Side-chain swaps in a minibinder for a bacterial GNAT family acetyltransferase

The target is a bacterial acetyltransferase of the GNAT family: MTPILTISQASCDEDVVAAADLIDSRDDNHHPLDRAALAKARLLLLARLDGRLVGCGAIKAGDGEVAELGYLVVASQYRRLGIGARLTQARIDWARAQGIKLLWATVRAENQASRENLLKAGWQFYGDYLSIRGTGNTIGWYVLPLQQGLDIQALMAGPIGSRTPVSQGRGAHG

The starting minibinder is: MSDNEELIVIKIPLPKGGVRPEDVIEAAKKAIEKVKAEKEKNPKIKKVKIEIIADDKDKPLRTFWIFFN

Predicted complex (target, then binder):
Amino acid sequence: MTPILTISQASCDEDVVAAADLIDSRDDNHHPLDRAALAKARLLLLARLDGRLVGCGAIKAGDGEVAELGYLVVASQYRRLGIGARLTQARIDWARAQGIKLLWATVRAENQASRENLLKAGWQFYGDYLSIRGTGNTIGWYVLPLQQGLDIQALMAGPIGSRTPVSQGRGAHG
Amino acid sequence: MSDNEELIVIKIPLPKGGVRPEDVIEAAKKAIEKVKAEKEKNPKIKKVKIEIIADDKDKPLRTFWIFFN
Repeated sequence: MTPILTISQASCDEDVVAAADLIDSRDDNHHPLDRAALAKARLLLLARLDGRLVGCGAIKAGDGEVAELGYLVVASQYRRLGIGARLTQARIDWARAQGIKLLWATVRAENQASRENLLKAGWQFYGDYLSIRGTGNTIGWYVLPLQQGLDIQALMAGPIGSRTPVSQGRGAHG
Repeated sequence: MSDNEELIVIKIPLPKGGVRPEDVIEAAKKAIEKVKAEKEKNPKIKKVKIEIIADDKDKPLRTFWIFFN
């Protein structure tokens, strides 16, 4: 019997709870998940292997032409099976069908697996910015244009807001 | 022709607008059976996108993906 991976939209409250529990099961998360925010996600996908929940991924709340990917989690015993990449591709496919023009995602420096998944999926590094919440943490921002001819800087002006860019700062300016 | 990952898009139209949730579930079950039959006939299929489409709109009510190892 060949395992079948399925990816589908959350269709009931129990799906949202299951995704939230999976997200909260990560040992590196010190902040409680805002479950109300998750429930408002523009898209919440669940990945199941032979019916067992093994991963999730979302497009965060919003209704604009620019959307943020977030909440990508794969259960630790199921990593390195391509599930994260498939969740990312499914979110891209959905966003394209919805007419979304640009996707963005952020990666903390220590989250190498998520960064590699984004790069493998064809995402472009947009820039490093200081976290508005952190005490100097650098956050890498990545974008994926879904249409040709976009003014990416104009579209990202809202998401970036007043954040401070991190320059090449390897000792000296310039 | 290609032995890379094969993608098949299956669209299941529903007969009228105003569908019920159970109609969507039944359509998804039919789609899964079609996928299994197509996979048996063409073992090169690696992924299938399923779109369940209501009545007079092109926008799907539900989209899901099935991947084979």

Every structure and outcome here is a computed view of the interface, not a laboratory measurement.

Is the binder swap Lys49Tyr predicted to be neutral as far as binding goes?

Prediction: No, it is detrimental. Position 49 lies in the binder's second strand. Neither version can be placed reliably on the target, so contacts cannot explain the loss. The starting sequence remains the working design.

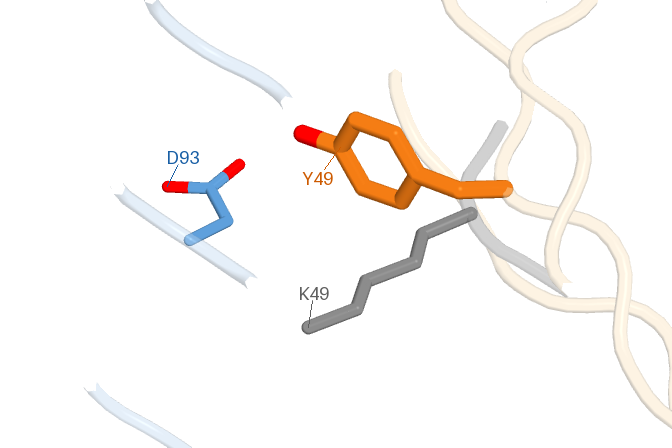
Lys49Tyr with target Asp93, showing the old side chain in gray, the new one in orange and the target residue in blue. In every panel, a dashed line is a polar contact in that particular model; the text counts only contacts that most of the models share.

Which better describes the modelled Phe67Tyr variant: a stronger binder than the working design, or a weaker one?

Prediction: Neither; it is about equivalent. The swap adds a hydroxyl to a ring in the third strand, and the binder's placement stays uncertain. Phe67 is retained.

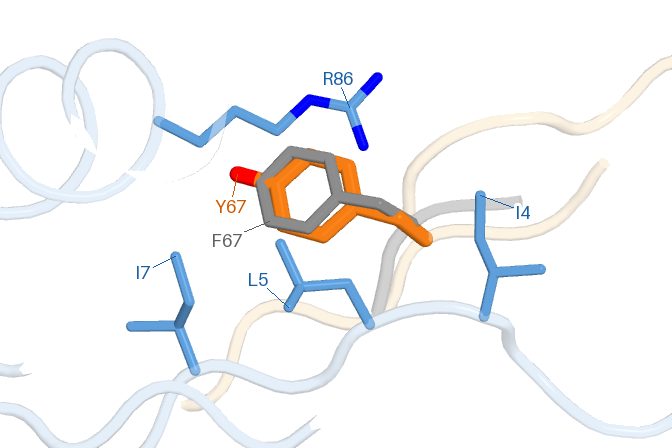
Phe67Tyr with target Ile4, Leu5, Ile7 and Arg86.

What is the computed net effect on binding when the working design takes on Glu5Met?

Prediction: No net effect. Trading an acidic loop residue for a hydrophobic one still gives no dependable binding arrangement, and the swap is dropped.

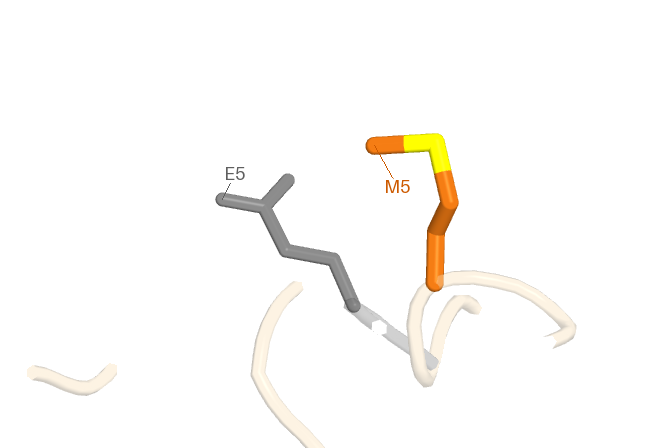
Glu5Met, with the old binder laid onto the new pose and no target residue near enough to draw.

Is the Val19Thr variant expected to keep, gain or lose binding?

Prediction: It is likely to gain binding. Threonine resembles valine in shape but brings a hydroxyl to this loop. The earlier design has no reliable placement, and Thr19 makes no consistent contact with the target, so any benefit is presumably indirect. Val19Thr enters the working design.

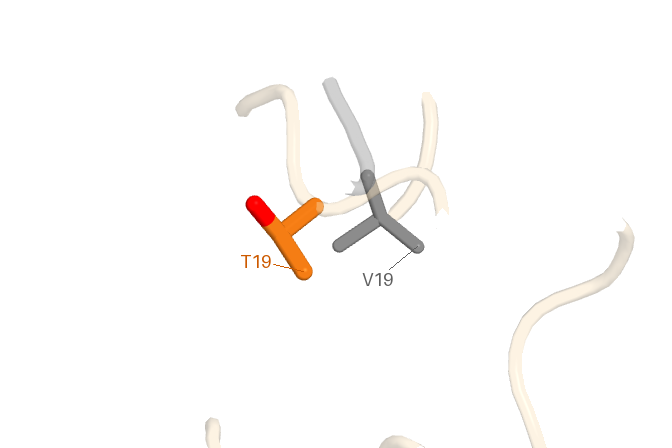
Val19Thr, with no target residue near enough to draw.

Is the binder predicted to bind better with Asn69Leu?

Prediction: Yes, far better. At the binder's C-terminus, Asn69 only grazes target Thr2 and Pro3. Leu69 rests against target Pro3 and Leu5 and forms a main-chain hydrogen bond with Pro3. A nonpolar side chain probably suits these nonpolar neighbors and helps fasten the end of the third strand. The swap is carried forward.

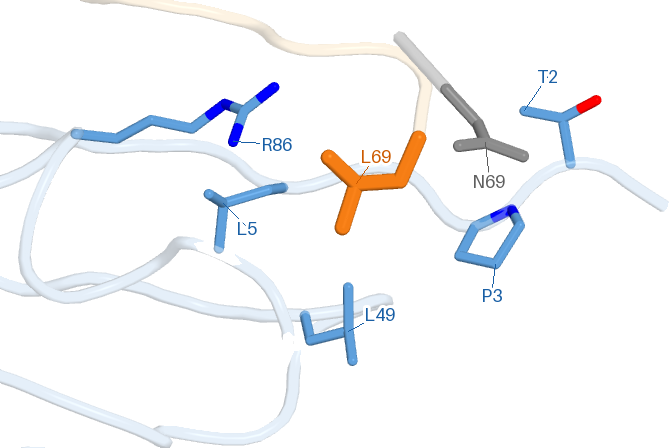
Asn69Leu with target Thr2, Pro3, Leu5, Leu49 and Arg86.

Is Phe64Tyr a neutral change for predicted binding?

Prediction: No, it is beneficial. Either ring at this third-strand position lies against target Ser8, and binder Lys59 loses a hydrogen bond to the backbone of target Gln98. A more polar ring may suit a spot beside serine, but the contacts do not explain the gain. Tyr64 joins the working design.

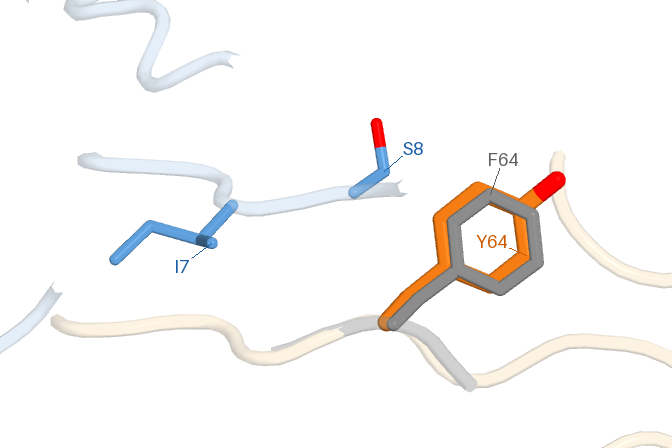
Phe64Tyr with target Ile7 and Ser8.

Is the Ile12Val variant modelled as a stronger or a weaker binder than the working design?

Prediction: Neither; the two are comparable. This step shortens a first-strand side chain that has no lasting contact with the target in either form. Ile12 stays.

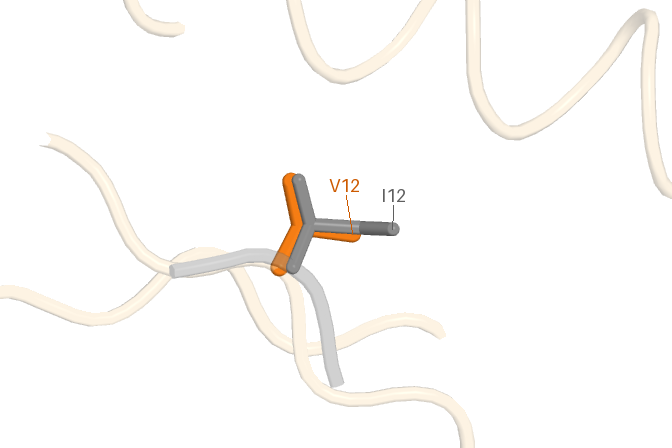
Ile12Val, with no target residue close enough to show.

What net effect on binding is expected from Trp65Leu?

Prediction: A net loss. From the third strand, Trp65 nestles against target Ile7, Leu45, Ala90 and Asp93 and hydrogen-bonds to Asp93. Leucine keeps only the main-chain bond to Ile7, probably because it lacks the indole's breadth and NH donor. Binder Lys59 also stops packing against target Gln98, and binder Arg62 loses its bond to the backbone of target Ala10. Trp65 is kept.

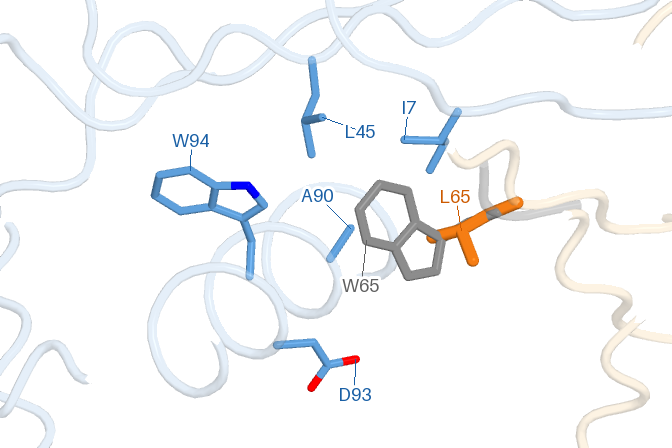
Trp65Leu with target Ile7, Leu45, Ala90, Asp93 and Trp94.

Should the Thr63Ile variant be expected to keep, gain or lose binding?

Prediction: It is likely to lose a great deal. Thr63, in the third strand, only brushes target Ile7, Ser8 and Gln9, yet with isoleucine the binder no longer settles reliably on the target. Those light contacts do not explain so large a loss, though added bulk or the missing hydroxyl may matter. Thr63 stays.

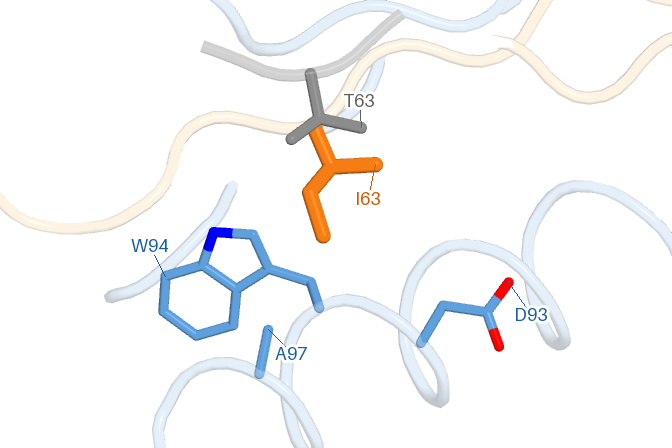
Thr63Ile with target Asp93, Trp94 and Ala97.

Does modelled binding improve with Val35Ala?

Prediction: No, it worsens. Neither residue at this position in the binder's helix steadily touches the target. Binder Leu69 regains packing with target Pro3, but binder Lys59 and Arg62 lose theirs with target Gln98 and Ser11, respectively. Valine may support the fold that presents these residues, and it is retained.

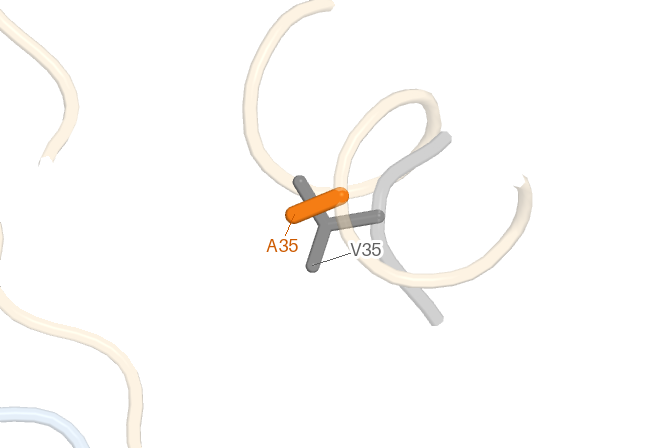
Val35Ala, with no target residue close enough to show.

Is Lys49Glu computed to be neutral for binding?

Prediction: No, it is highly detrimental. In the working design, Lys49 forms a salt bridge with target Asp93. Glutamate puts a negative charge beside that acid, likely turning attraction into repulsion. Binder Trp65 also loses its hydrogen bond and packing with Asp93, and binder Arg62 comes off target Ser11. The swap is discarded.

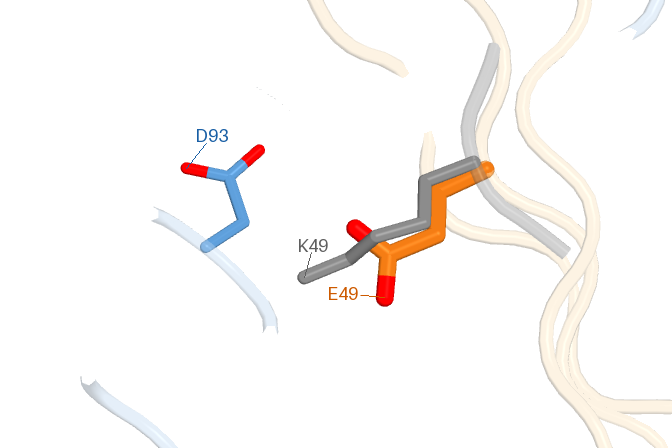
Lys49Glu with target Asp93.

Which is expected of the Phe67Ser variant: stronger binding than the working design, or weaker?

Prediction: Neither; it binds about equally. Phe67 lies against target Leu5, Ile7 and Arg86. Serine gives up the packing with Leu5 and Ile7, but keeps the main-chain bond to Leu5, still touches Arg86 and adds a hydrogen bond to it. Elsewhere, binder Leu69 picks up target Leu49, while binder Arg62 loses its bond to target Ala10 and binder Ile66 leaves target Thr6. Gains and losses appear to cancel, and Phe67 remains.

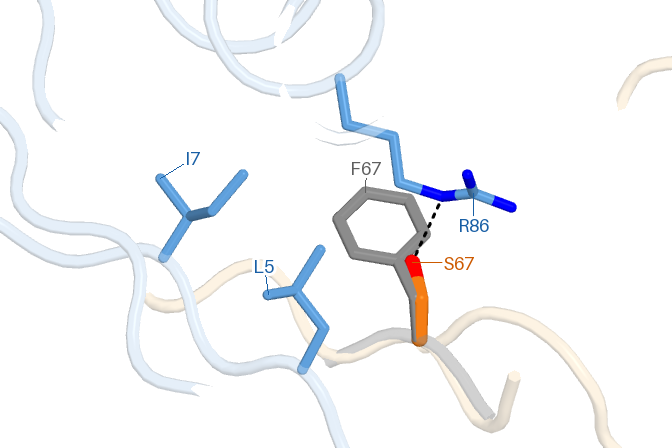
Phe67Ser with target Leu5, Ile7 and Arg86.

What is the net effect of Lys59His on predicted binding?

Prediction: A large net loss. Lys59 reaches from a loop to lie against target Gln98 and hydrogen-bond with it. Histidine makes no persistent target contact, perhaps because it is shorter and less flexible, and binder Ile66 loses touch with target Thr6. Lys59 is kept.

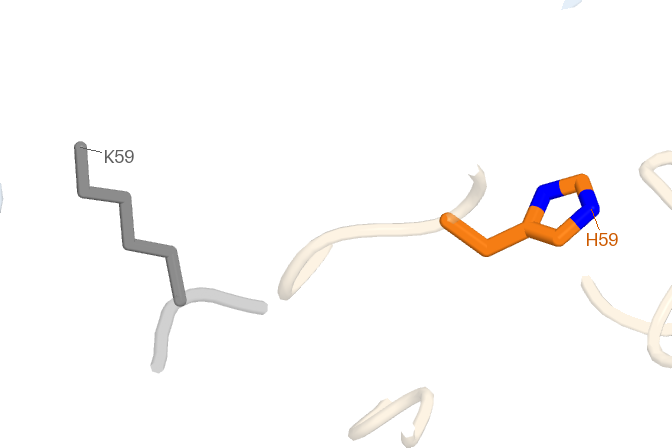
Lys59His, with the old binder laid onto the new pose and no target residue near enough to draw.

Is the Phe68Tyr variant predicted to keep, gain or lose binding?

Prediction: It is likely to lose binding. Both rings sit against target Ile4 from the third strand. With tyrosine, binder Lys36 loses Ile4 and binder Ile66 loses target Thr6, although binder Leu69 gains packing with target Pro3. The hydroxyl may unsettle the fit around nonpolar Ile4. Phe68 stays.

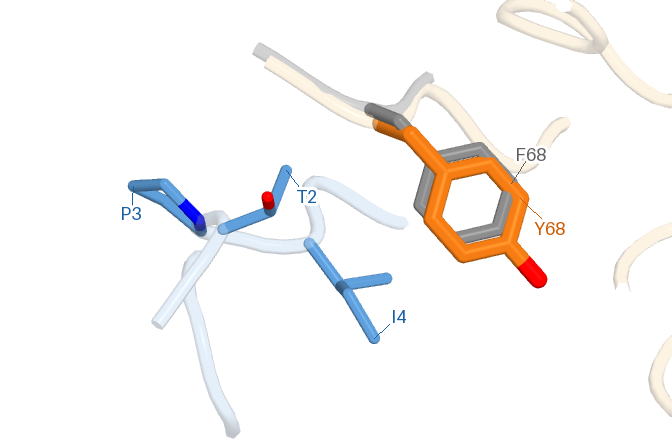
Phe68Tyr with target Thr2, Pro3 and Ile4.

Is the binder expected to hold the target better with Thr63His?

Prediction: No, worse. Where threonine makes only glancing contact, histidine meets target Trp94 and adds a backbone hydrogen bond with target Gln9. Binder Leu69 also gains packing with target Pro3. However, binder Trp65 loses its bond and packing with target Asp93, and binder Ile66 parts from target Thr6. The new contacts seem to come at the expense of more useful ones, and the swap is dropped.

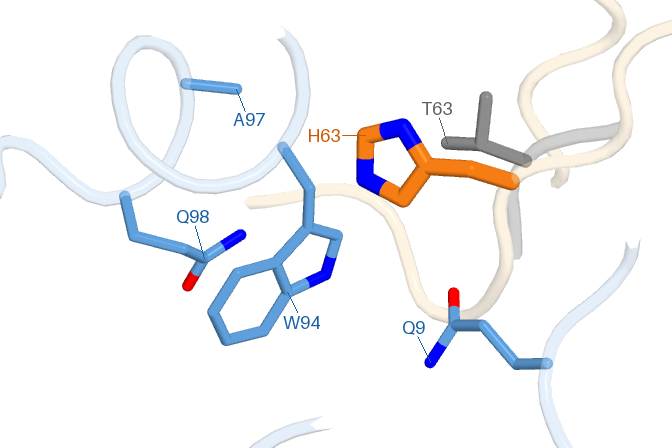
Thr63His with target Gln9, Trp94, Ala97 and Gln98.

Is Thr63Phe neutral as far as modelled binding goes?

Prediction: No, it is severely detrimental. Phenylalanine presses against target Trp94 and Ala97 and makes a backbone hydrogen bond with target Gln9, while binder Leu69 again picks up target Pro3. Yet binder Lys36, Arg62 and Trp65 lose packing with target Ile4, Ser11 and Asp93, respectively. Isoleucine, histidine and phenylalanine are all larger than threonine and lack its hydroxyl, which suggests that this position suits a small polar residue. Thr63 is retained.

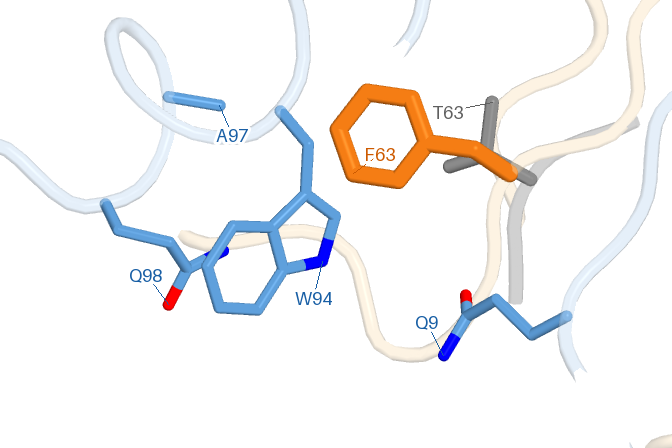
Thr63Phe with target Gln9, Trp94, Ala97 and Gln98.

Is the Lys49Ser variant computed to be a stronger or a weaker binder than the working design?

Prediction: A much weaker one. Serine forfeits the salt bridge to target Asp93 and makes no stable contact in its place. Binder Trp65 loses its bond and packing with Asp93, and a new contact between binder Leu69 and target Arg86 does not compensate. Since tyrosine, glutamate and serine all fare worse, lysine's charge and reach probably matter, beyond simply avoiding repulsion. Lys49 stays.

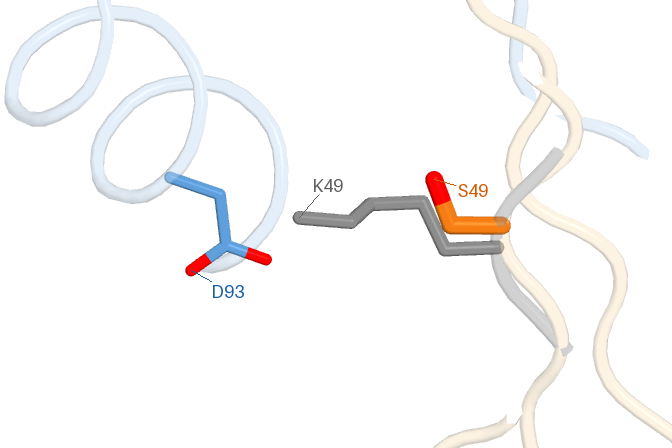
Lys49Ser with target Asp93.

The best design overall is Val19Thr/Phe64Tyr/Asn69Leu, predicted to bind far better than the start and with a confidently modelled interface: MSDNEELIVIKIPLPKGGTRPEDVIEAAKKAIEKVKAEKEKNPKIKKVKIEIIADDKDKPLRTYWIFFL

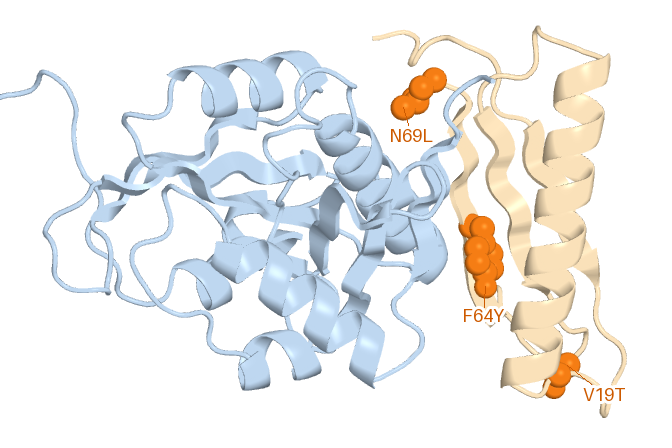
The final complex, with the target in pale blue, the binder in pale orange and the Val19Thr/Phe64Tyr/Asn69Leu side chains as orange spheres.

For this target, the predictions favor a binder strand paired with the target's N-terminal segment, with main-chain bonds from binder Trp65, Phe67 and Leu69 to target Ile7, Leu5 and Pro3. They favor tryptophan at binder position 65, spanning a nonpolar patch and bonding to target Asp93, with lysine at 49 pairing with the same acid. They also favor a hydrophobic residue at 69, a long hydrogen-bond donor at 59 for target Gln98, tyrosine at 64 and, for unclear reasons, threonine at 19. Binder Lys36, Arg62 and Ile66 add contacts but are untested, while position 67 accepts serine as well as phenylalanine.

The predictions argue against enlarging binder Thr63, shrinking Trp65 or Val35, replacing Lys49 or Lys59, or adding a hydroxyl to Phe68.